The binder covered a small patch near the C-terminus of the phosphohistidine phosphatase SixA from Ahrensia sp. R2A130: a short helix and the loop leading into it. The binder itself was a 77-residue minibinder.

Target: MTMKTLFILRHAKSSWAQPGVADIERPLNGRGRKQCEMLQSWMQQQGIAPARVVASISARTRETVARIAPALGEASIDYVEAIYAGSVDTYLSEIWATKVESLLLVGHNPTCDELVRYLATPGSLEATTLAVQGYPTSALSILKFDGAWSALGRSSAELTNFVTAKSLETT

Starting binder: MDRPLTPREQRVLRLILDRMVEDDPSLRSFFSFAEGGPTVGSLREFLRAVRANRRARRFYRLAREFFRVVEREAADQ

Structure prediction before any mutation:
């Protein structure tokens, strides 16, 4: 069995910048908490339970992970400073180091958007949806591929789902 | 026969149309699909209209990529 699953999640909607609050400490706002509720419910319905989670250290990503935790089950969770301001290469480094069959990466734009566009094979409705909408807060991509994690590169994974809060509100 | 777009394909077309209107409200009615809904043929007509319209043309690459996905699935049937 060599089929692996990569989940890429952009953190949920955060509060506006405020005097005296560092960016890394900005919390989710009310809309962001609702986004997490919808996403968590959908993940449970789908039976989505990644074996490992790698997330940014920011308050908004920590809170996103915490609020979807009912869907995460027994997943190991690591908060990684490099993901907070990391490039696509930084995210790929964490992905390539994965030793289990499924990984959820919780990060930030523009890197989430750039990463999924880089990894996804072209020519699907999901890839077109991403191209139209961009990568809004709480968007979740599901990418499936064969082979080693270290072999993930350009157009090497099938984007089987691209789920947004908007799409969940209309189902 | 001129294949109708599937429900999934129609949802993506709607997103494209909404994006175009958000960018330029004058595009709300620059093209109309028939009451029976979009088909591969009418999508091809839409693509030509996007290419030809000065204000819509910025969306041509996106519309073309979508049409290619729809056309590939039609050919595989």
């Amino acid at each position: 069995m060599t089929m692996k699953t990569l989940f890429i999640l952009r953190h949920a909607k955060s509060s506006w910048a405020q005097p005296g609050v560092a960016d890394i400490e900005r919390p989710l706002n009310g809309r962001g908490r609702k986004q997490c509720e919808m996403l968590q419910s959908w993940m449970q319905q789908q039976g989505i339970a990644p074996a490992r989670v790698v997330a940014s250290i920011s308050a908004r990503t920590r809170e996103t992970v915490a609020r979807i935790a009912p869907a995460l089950g027994e997943a190991s969770i690591d908060y990684v400073e490099a993901i907070y301001a990391g490039s696509v290469d930084t995210y790929l480094s964490e992905i390539w180091a994965t030793k289990v069959e499924s990984l959820l990466l919780v990060g930030h734009n523009p890197t989430c958007d750039e990463l999924v566009r880089y990894l996804a094979t072209p020519g699907s409705l999901e890839a077109t949806t991403l191209a139209v909408q961009g990568y809004p807060t709480s968007a979740l991509s599901i990418l499936k591929f064969d082979g080693a994690w270290s072999a993930l590169g350009r157009s090497s994974a099938e984007l089987t789902n691209f789920v947004t809060a908007k799409s969940l509100e209309t189902t | 026969m001129d294949r109708p777009l599937t429900p999934r394909e129609q949802r993506v077309l709607r997103l494209i149309l909404d994006r175009m209107v958000e960018d330029d409200p004058s595009l709300r009615s620059f093209f109309s699909f028939a009451e029976g809904g979009p088909t591969v043929g009418s999508l091809r007509e839409f693509l030509r209209a996007v290419r030809a319209n000065r204000r819509a043309r910025r969306f041509y690459r996106l519309a073309r990529e979508f049409f290619r996905v729809v056309e590939r699935e039609a050919a595989d049937q």

At the start, the binder's E9, V12, L15 and I16 in helix 1 and L62, F66 and V69 in helix 4 lay against the target's G123 to Q133. Binder R8 formed a salt bridge with target E126, and binder R72 hydrogen-bonded to the backbone of G123.

Every structure and outcome here is a computed prediction, with no binding measurement behind it. Each variant was built on the best design so far, called the reference, and compared with it. All edits were to the binder.

## Variant 1: D76→A

D76, at the end of helix 4, had no lasting contact with the target. For binding, D76→A was predicted to be beneficial, and it entered the reference. The alanine made no steady contact either, so the interface offered no explanation. Removing a negative charge from the helix's C-terminal end may have steadied it.

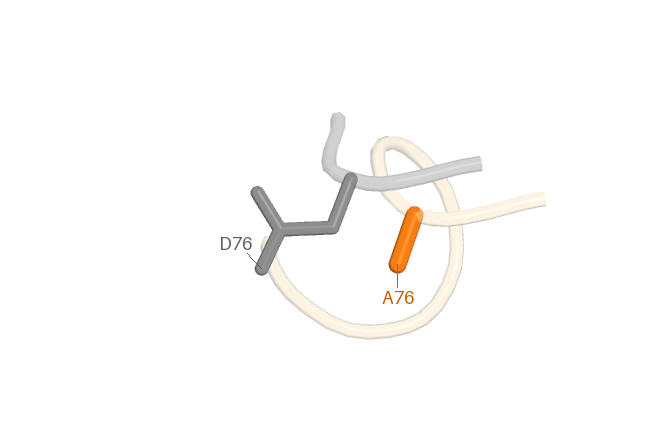
D76→A, with no target residue near enough to draw; close-ups show the old side chain in gray, the new one in orange and target residues in blue. Throughout, dashed lines are the polar contacts of just the one model drawn; the text goes by what most predictions agree on, which may be fewer bonds.

## Variant 2: I16→N

I16, in helix 1, rested against the target's V132. The binder bearing I16→N was predicted to engage the target far less tightly than the reference did, and the edit was dropped. No reliable bound pose emerged. Asparagine's polar amide was probably a poor partner for a valine side chain, which offers no hydrogen bonds.

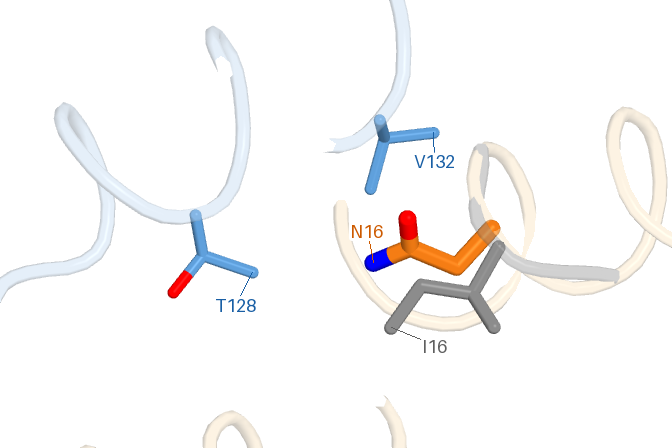
I16→N, overlaid on the reference pose, with target T128 and V132.

## Variant 3: R19→L

In the reference, R19 of helix 1 hydrogen-bonded to the backbone of target V132. Where R19→L was made, predicted affinity fell steeply, so arginine stayed. The variant could not be placed on the target with confidence. A leucine side chain cannot donate a hydrogen bond, and losing that link was the likely cost.

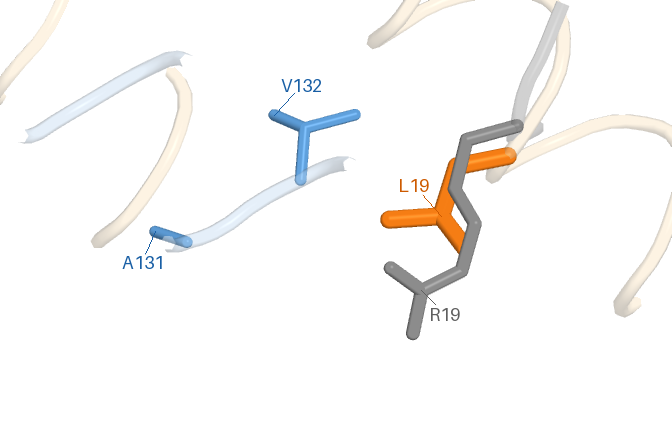
R19→L beside target A131 and V132.

## Variant 4: R11→L and I16→V

Both edits fell in helix 1, where R11 had no regular target contact and I16 leaned on V132. Together they were predicted to be detrimental, and neither was kept. The binding pose became uncertain. Valine is one carbon shorter than isoleucine and may have reached V132 less well, though R11→L could also have contributed.

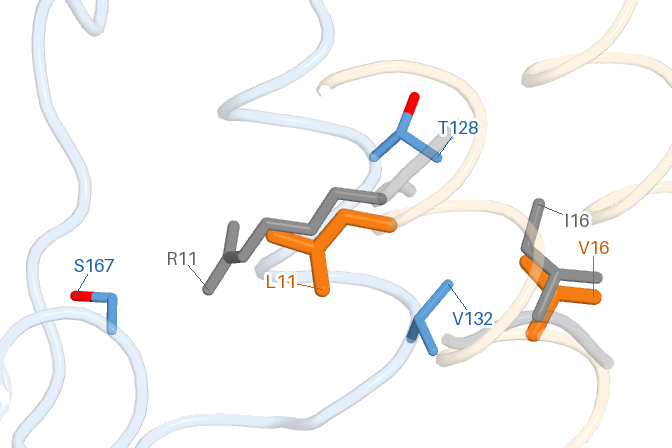
R11→L and I16→V with target T128, V132 and S167.

## Variant 5: L15→F

L15, in helix 1, only grazed the target's T129, V132 and Q133. With L15→F, the binder was expected to hold the target much less tightly, and the reference stood. No dependable pose was found. Light contact evidently did not mean spare room, and a rigid aromatic ring may have fitted badly here.

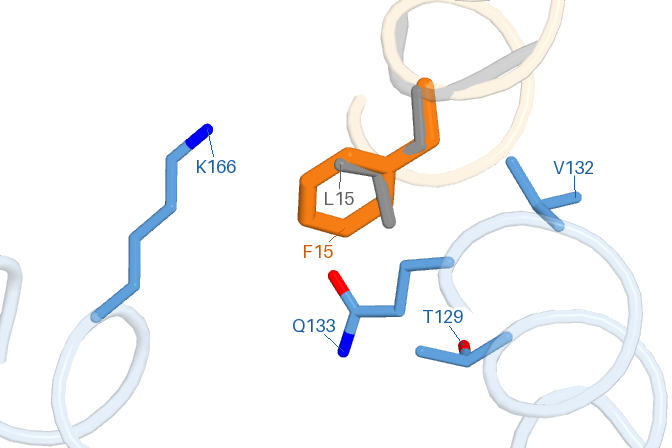
L15→F, overlaid on the reference pose, with target T129, V132, Q133 and K166.

## Variant 6: E22→R and E73→R

Neither E22 in helix 1 nor E73 in helix 4 touched the target consistently. When both became arginine, computed affinity climbed, and both were carried forward.

R73 lay against target L125, while R22 remained without a steady partner. Binder R19 also gained a hydrogen bond to the backbone of A131. Arginine's long hydrocarbon stem can cover a leucine, and the added positive charge may have suited a patch containing E126. The two edits' shares could not be separated.

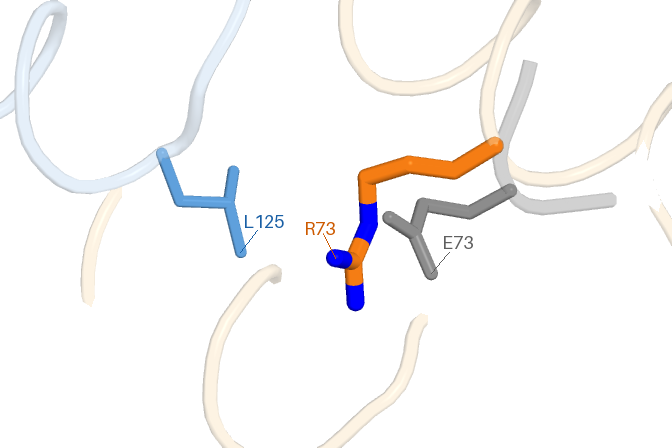
E73→R beside target L125.

## Variant 7: I16→K

I16 was still in contact with the target's V132. For predicted binding, I16→K was strongly detrimental, and it was discarded. The model gave no trustworthy pose. Lysine has a long hydrocarbon stem but ends in a charge, which is costly to bury. Together with the asparagine result, this suggested that the position needed a nonpolar side chain.

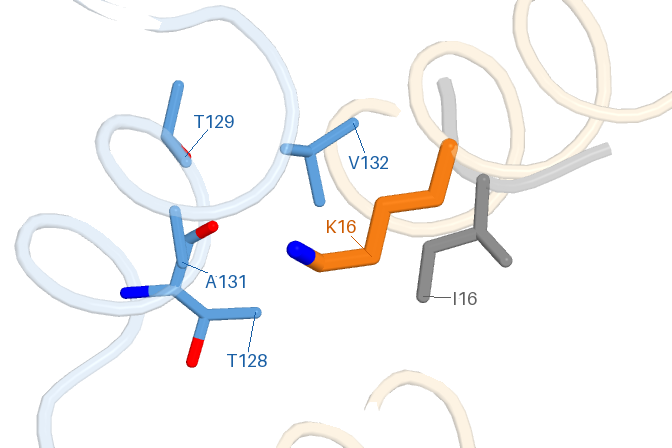
I16→K, overlaid on the reference pose, with target T128, T129, A131 and V132.

## Variant 8: L15→K and V69→A

L15 sat against target Q133, and V69 in helix 4 covered G123, S124 and L125. The binder bearing both edits was modelled as engaging far less tightly, so the reference was unchanged. Its placement on the target was unresolved. Lysine brought a charge to a leucine's spot, and alanine offered less surface to the target's loop. Either could have been responsible.

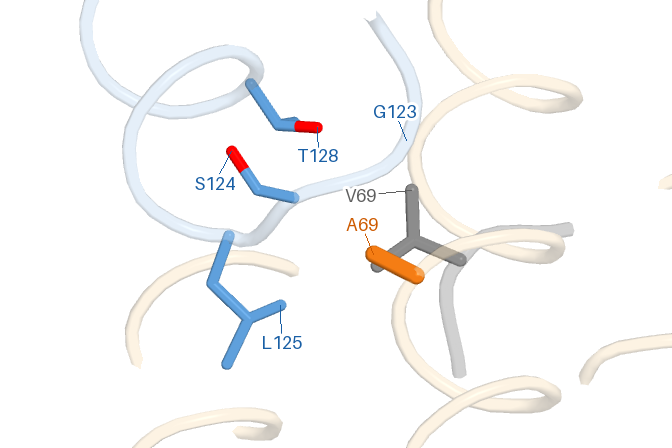
V69→A with target G123, S124, L125 and T128.

## Variant 9: E9→Y and L15→Y

In helix 1, E9 touched the target's L125 and L15 touched Q133. With tyrosine at both positions, predicted affinity dropped sharply, and the pair was set aside. No convincing complex emerged. A ring at position 15 may have been trouble enough, given the phenylalanine result, so little could be concluded about E9→Y.

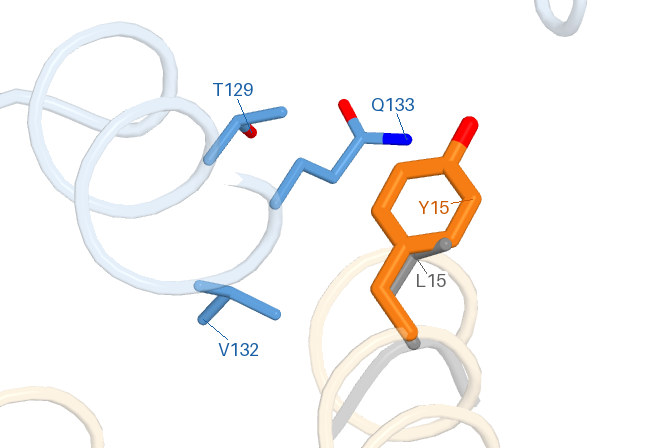
L15→Y with target T129, V132 and Q133.

## Variant 10: V12→I and I16→V

V12 rested on target T128, and I16 on V132, one helical turn along on each chain. This exchange of valine and isoleucine was predicted to be detrimental and was not retained.

I12 contacted L125 in place of T128, and V16 only brushed V132. Both variants containing I16→V had now lost ground, consistent with valine being too short, although neither tested it alone.

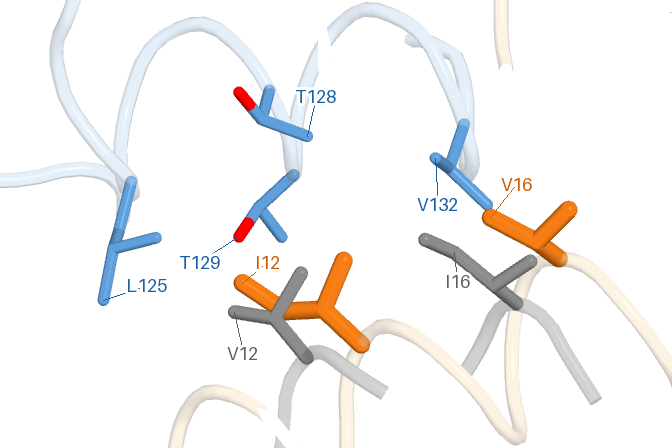
V12→I and I16→V with target L125, T128, T129 and V132.

## Variant 11: E65→M

E65, in helix 4, had no persistent contact with the target. The binder bearing E65→M was predicted to engage more tightly than the reference, and it took over that role.

M65 settled against the target's A131. A flexible, nonpolar methionine could cover alanine's methyl group without burying a charge, which probably extended the hydrophobic interface.

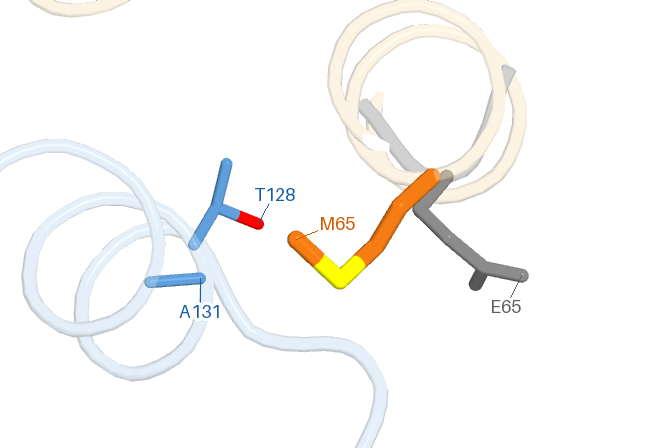
E65→M beside target T128 and A131.

## Variant 12: L15→M

L15 lay against the target's Q133. Where L15→M was made, computed affinity slipped, and leucine was retained.

M15 still touched Q133, so the contacts did not account for the decline. Methionine is close to leucine in size and may have bent into the same space, while filling it less snugly than leucine's forked tip.

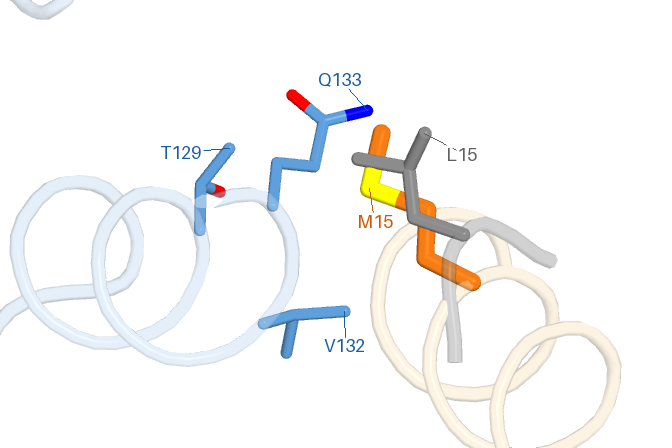
L15→M with target T129, V132 and Q133.

## Variant 13: V12→T and L15→Q

V12 contacted target L125 and T128, while L15 met Q133. For binding, these edits were predicted to be highly detrimental, and both were dropped. The pose could no longer be assigned with confidence. Each edit roughly preserved size while adding polarity, suggesting that this face of helix 1 needed to stay hydrophobic at one or both positions.

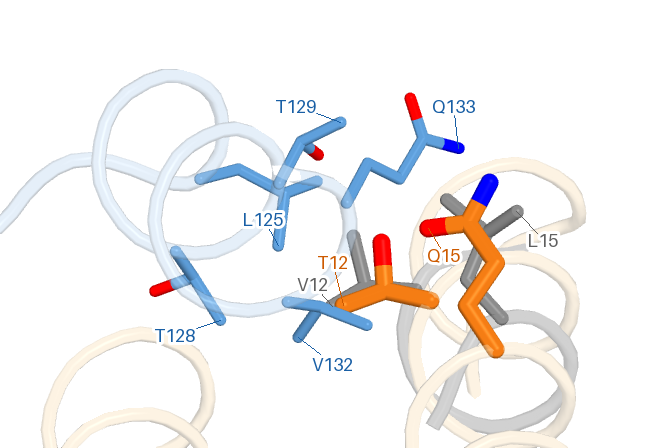
V12→T and L15→Q with target L125, T128, T129, V132 and Q133.

## Variant 14: L15→I

L15, resting on target Q133, was replaced by its isomer. The binder bearing L15→I was expected to engage far less tightly, and the reference remained. No reliable pose was obtained. Isoleucine is about as hydrophobic as leucine but branches nearer the backbone, so shape probably mattered here, perhaps along with leucine's greater preference for helices.

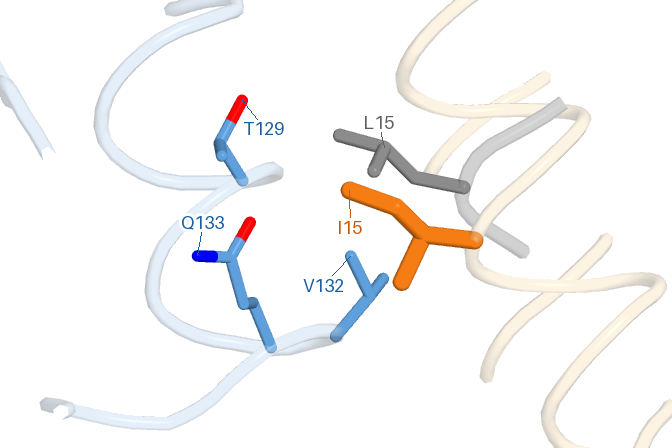
L15→I with target T129, V132 and Q133.

## Variant 15: D18→E and F66→V

D18 in helix 1 made glancing contact with target K166, and F66 in helix 4 lay across L125 and T128. With both edits, predicted affinity plunged, and neither went forward. The model could not settle on a bound arrangement. D18→E preserved the charge, whereas F66→V removed a broad ring, making it the likelier cause, though the pairing left that unproven.

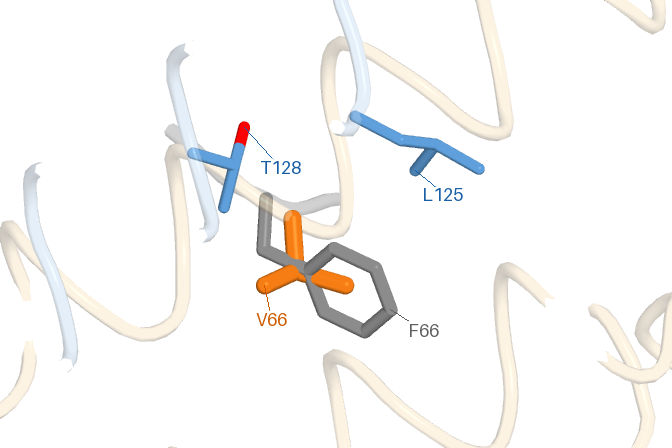
F66→V, overlaid on the reference pose, with target L125 and T128.

## Variant 16: R11→P and L62→W

R11 had no stable target contact, and L62 in helix 4 touched the target's A131 and V132. The pair was predicted to be beneficial and became part of the reference.

W62 lay against V132, while P11 had no steady partner. Binder L15 gained contacts with T129 and V132, and R19 lost its hydrogen bond to the A131 backbone. The large indole may have covered V132 better, or proline near the start of helix 1 may have adjusted how that helix sat. Neither edit was tested alone.

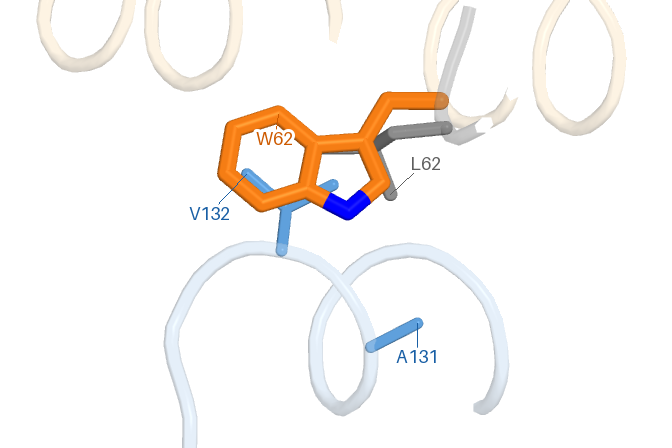
L62→W beside target A131 and V132.

## Variant 17: F66→L

F66 still spanned the target's L125 and T128. The binder bearing F66→L was predicted to engage far less tightly, so phenylalanine stayed. There was no credible pose for the variant. Leucine kept the position hydrophobic, which suggested that the ring's size and flat face were what counted. The earlier result with valine fitted that reading.

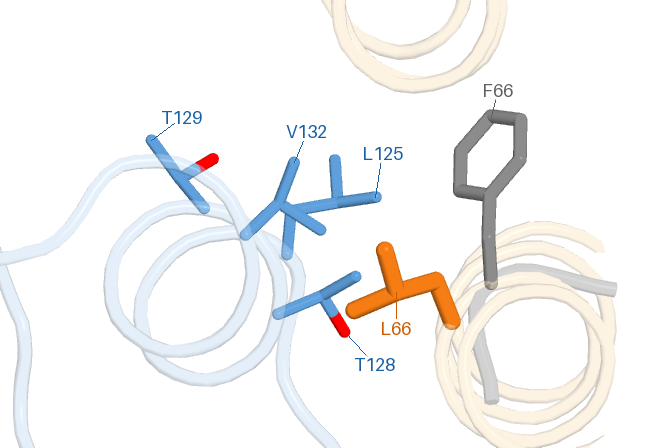
F66→L, overlaid on the reference pose, with target L125, T128, T129 and V132.

## What the target wants from a binder

The best design overall was variant 16, carrying R11→P, E22→R, L62→W, E65→M, E73→R and D76→A. It was predicted to bind far better than the starting binder, with a confidently modelled interface.

Final binder: MDRPLTPREQPVLRLILDRMVRDDPSLRSFFSFAEGGPTVGSLREFLRAVRANRRARRFYRWARMFFRVVERRAAAQ

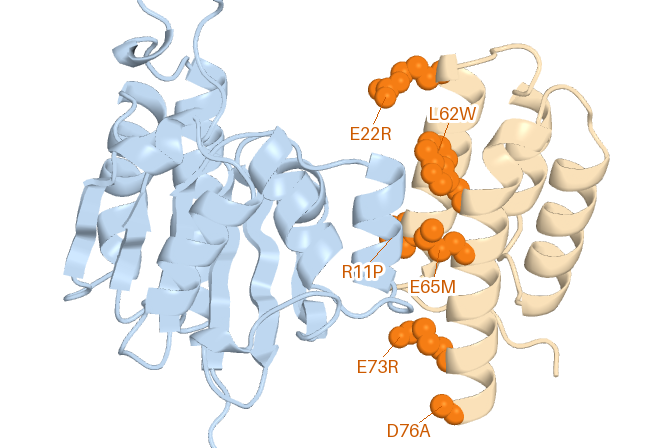
The final complex, with the target in pale blue, the binder in pale orange and side chains that differ from the start as orange spheres.

The predictions favored close, largely nonpolar coverage of two target residues, L125 and V132. Around L125 sat the binder's R8, E9, F66, V69 and R73, with R8 also forming a salt bridge to E126 and V69 reaching the G123–S124 loop. Around V132 sat the binder's L15, I16, R19 and W62. Between them, binder M65 covered the target's T128 and A131.

The clearest preferences were for leucine at binder position 15, isoleucine at 16, arginine at 19 to hydrogen-bond with the V132 backbone, and phenylalanine at 66. Gains came from methionine at 65 and, for reasons the contacts did not reveal, alanine at 76. Tryptophan at 62 and arginine at 73 were favored only as parts of paired edits, and the case for keeping valine at 12 and 69 also rested on pairs.

The predictions argued against polar or charged side chains at 16, a purely hydrocarbon one at 19, a smaller one at 66, and every replacement tried at 15. Even swaps among hydrophobic residues were costly at 15 and 66, so this patch appeared to need matching shape as well as nonpolar surface.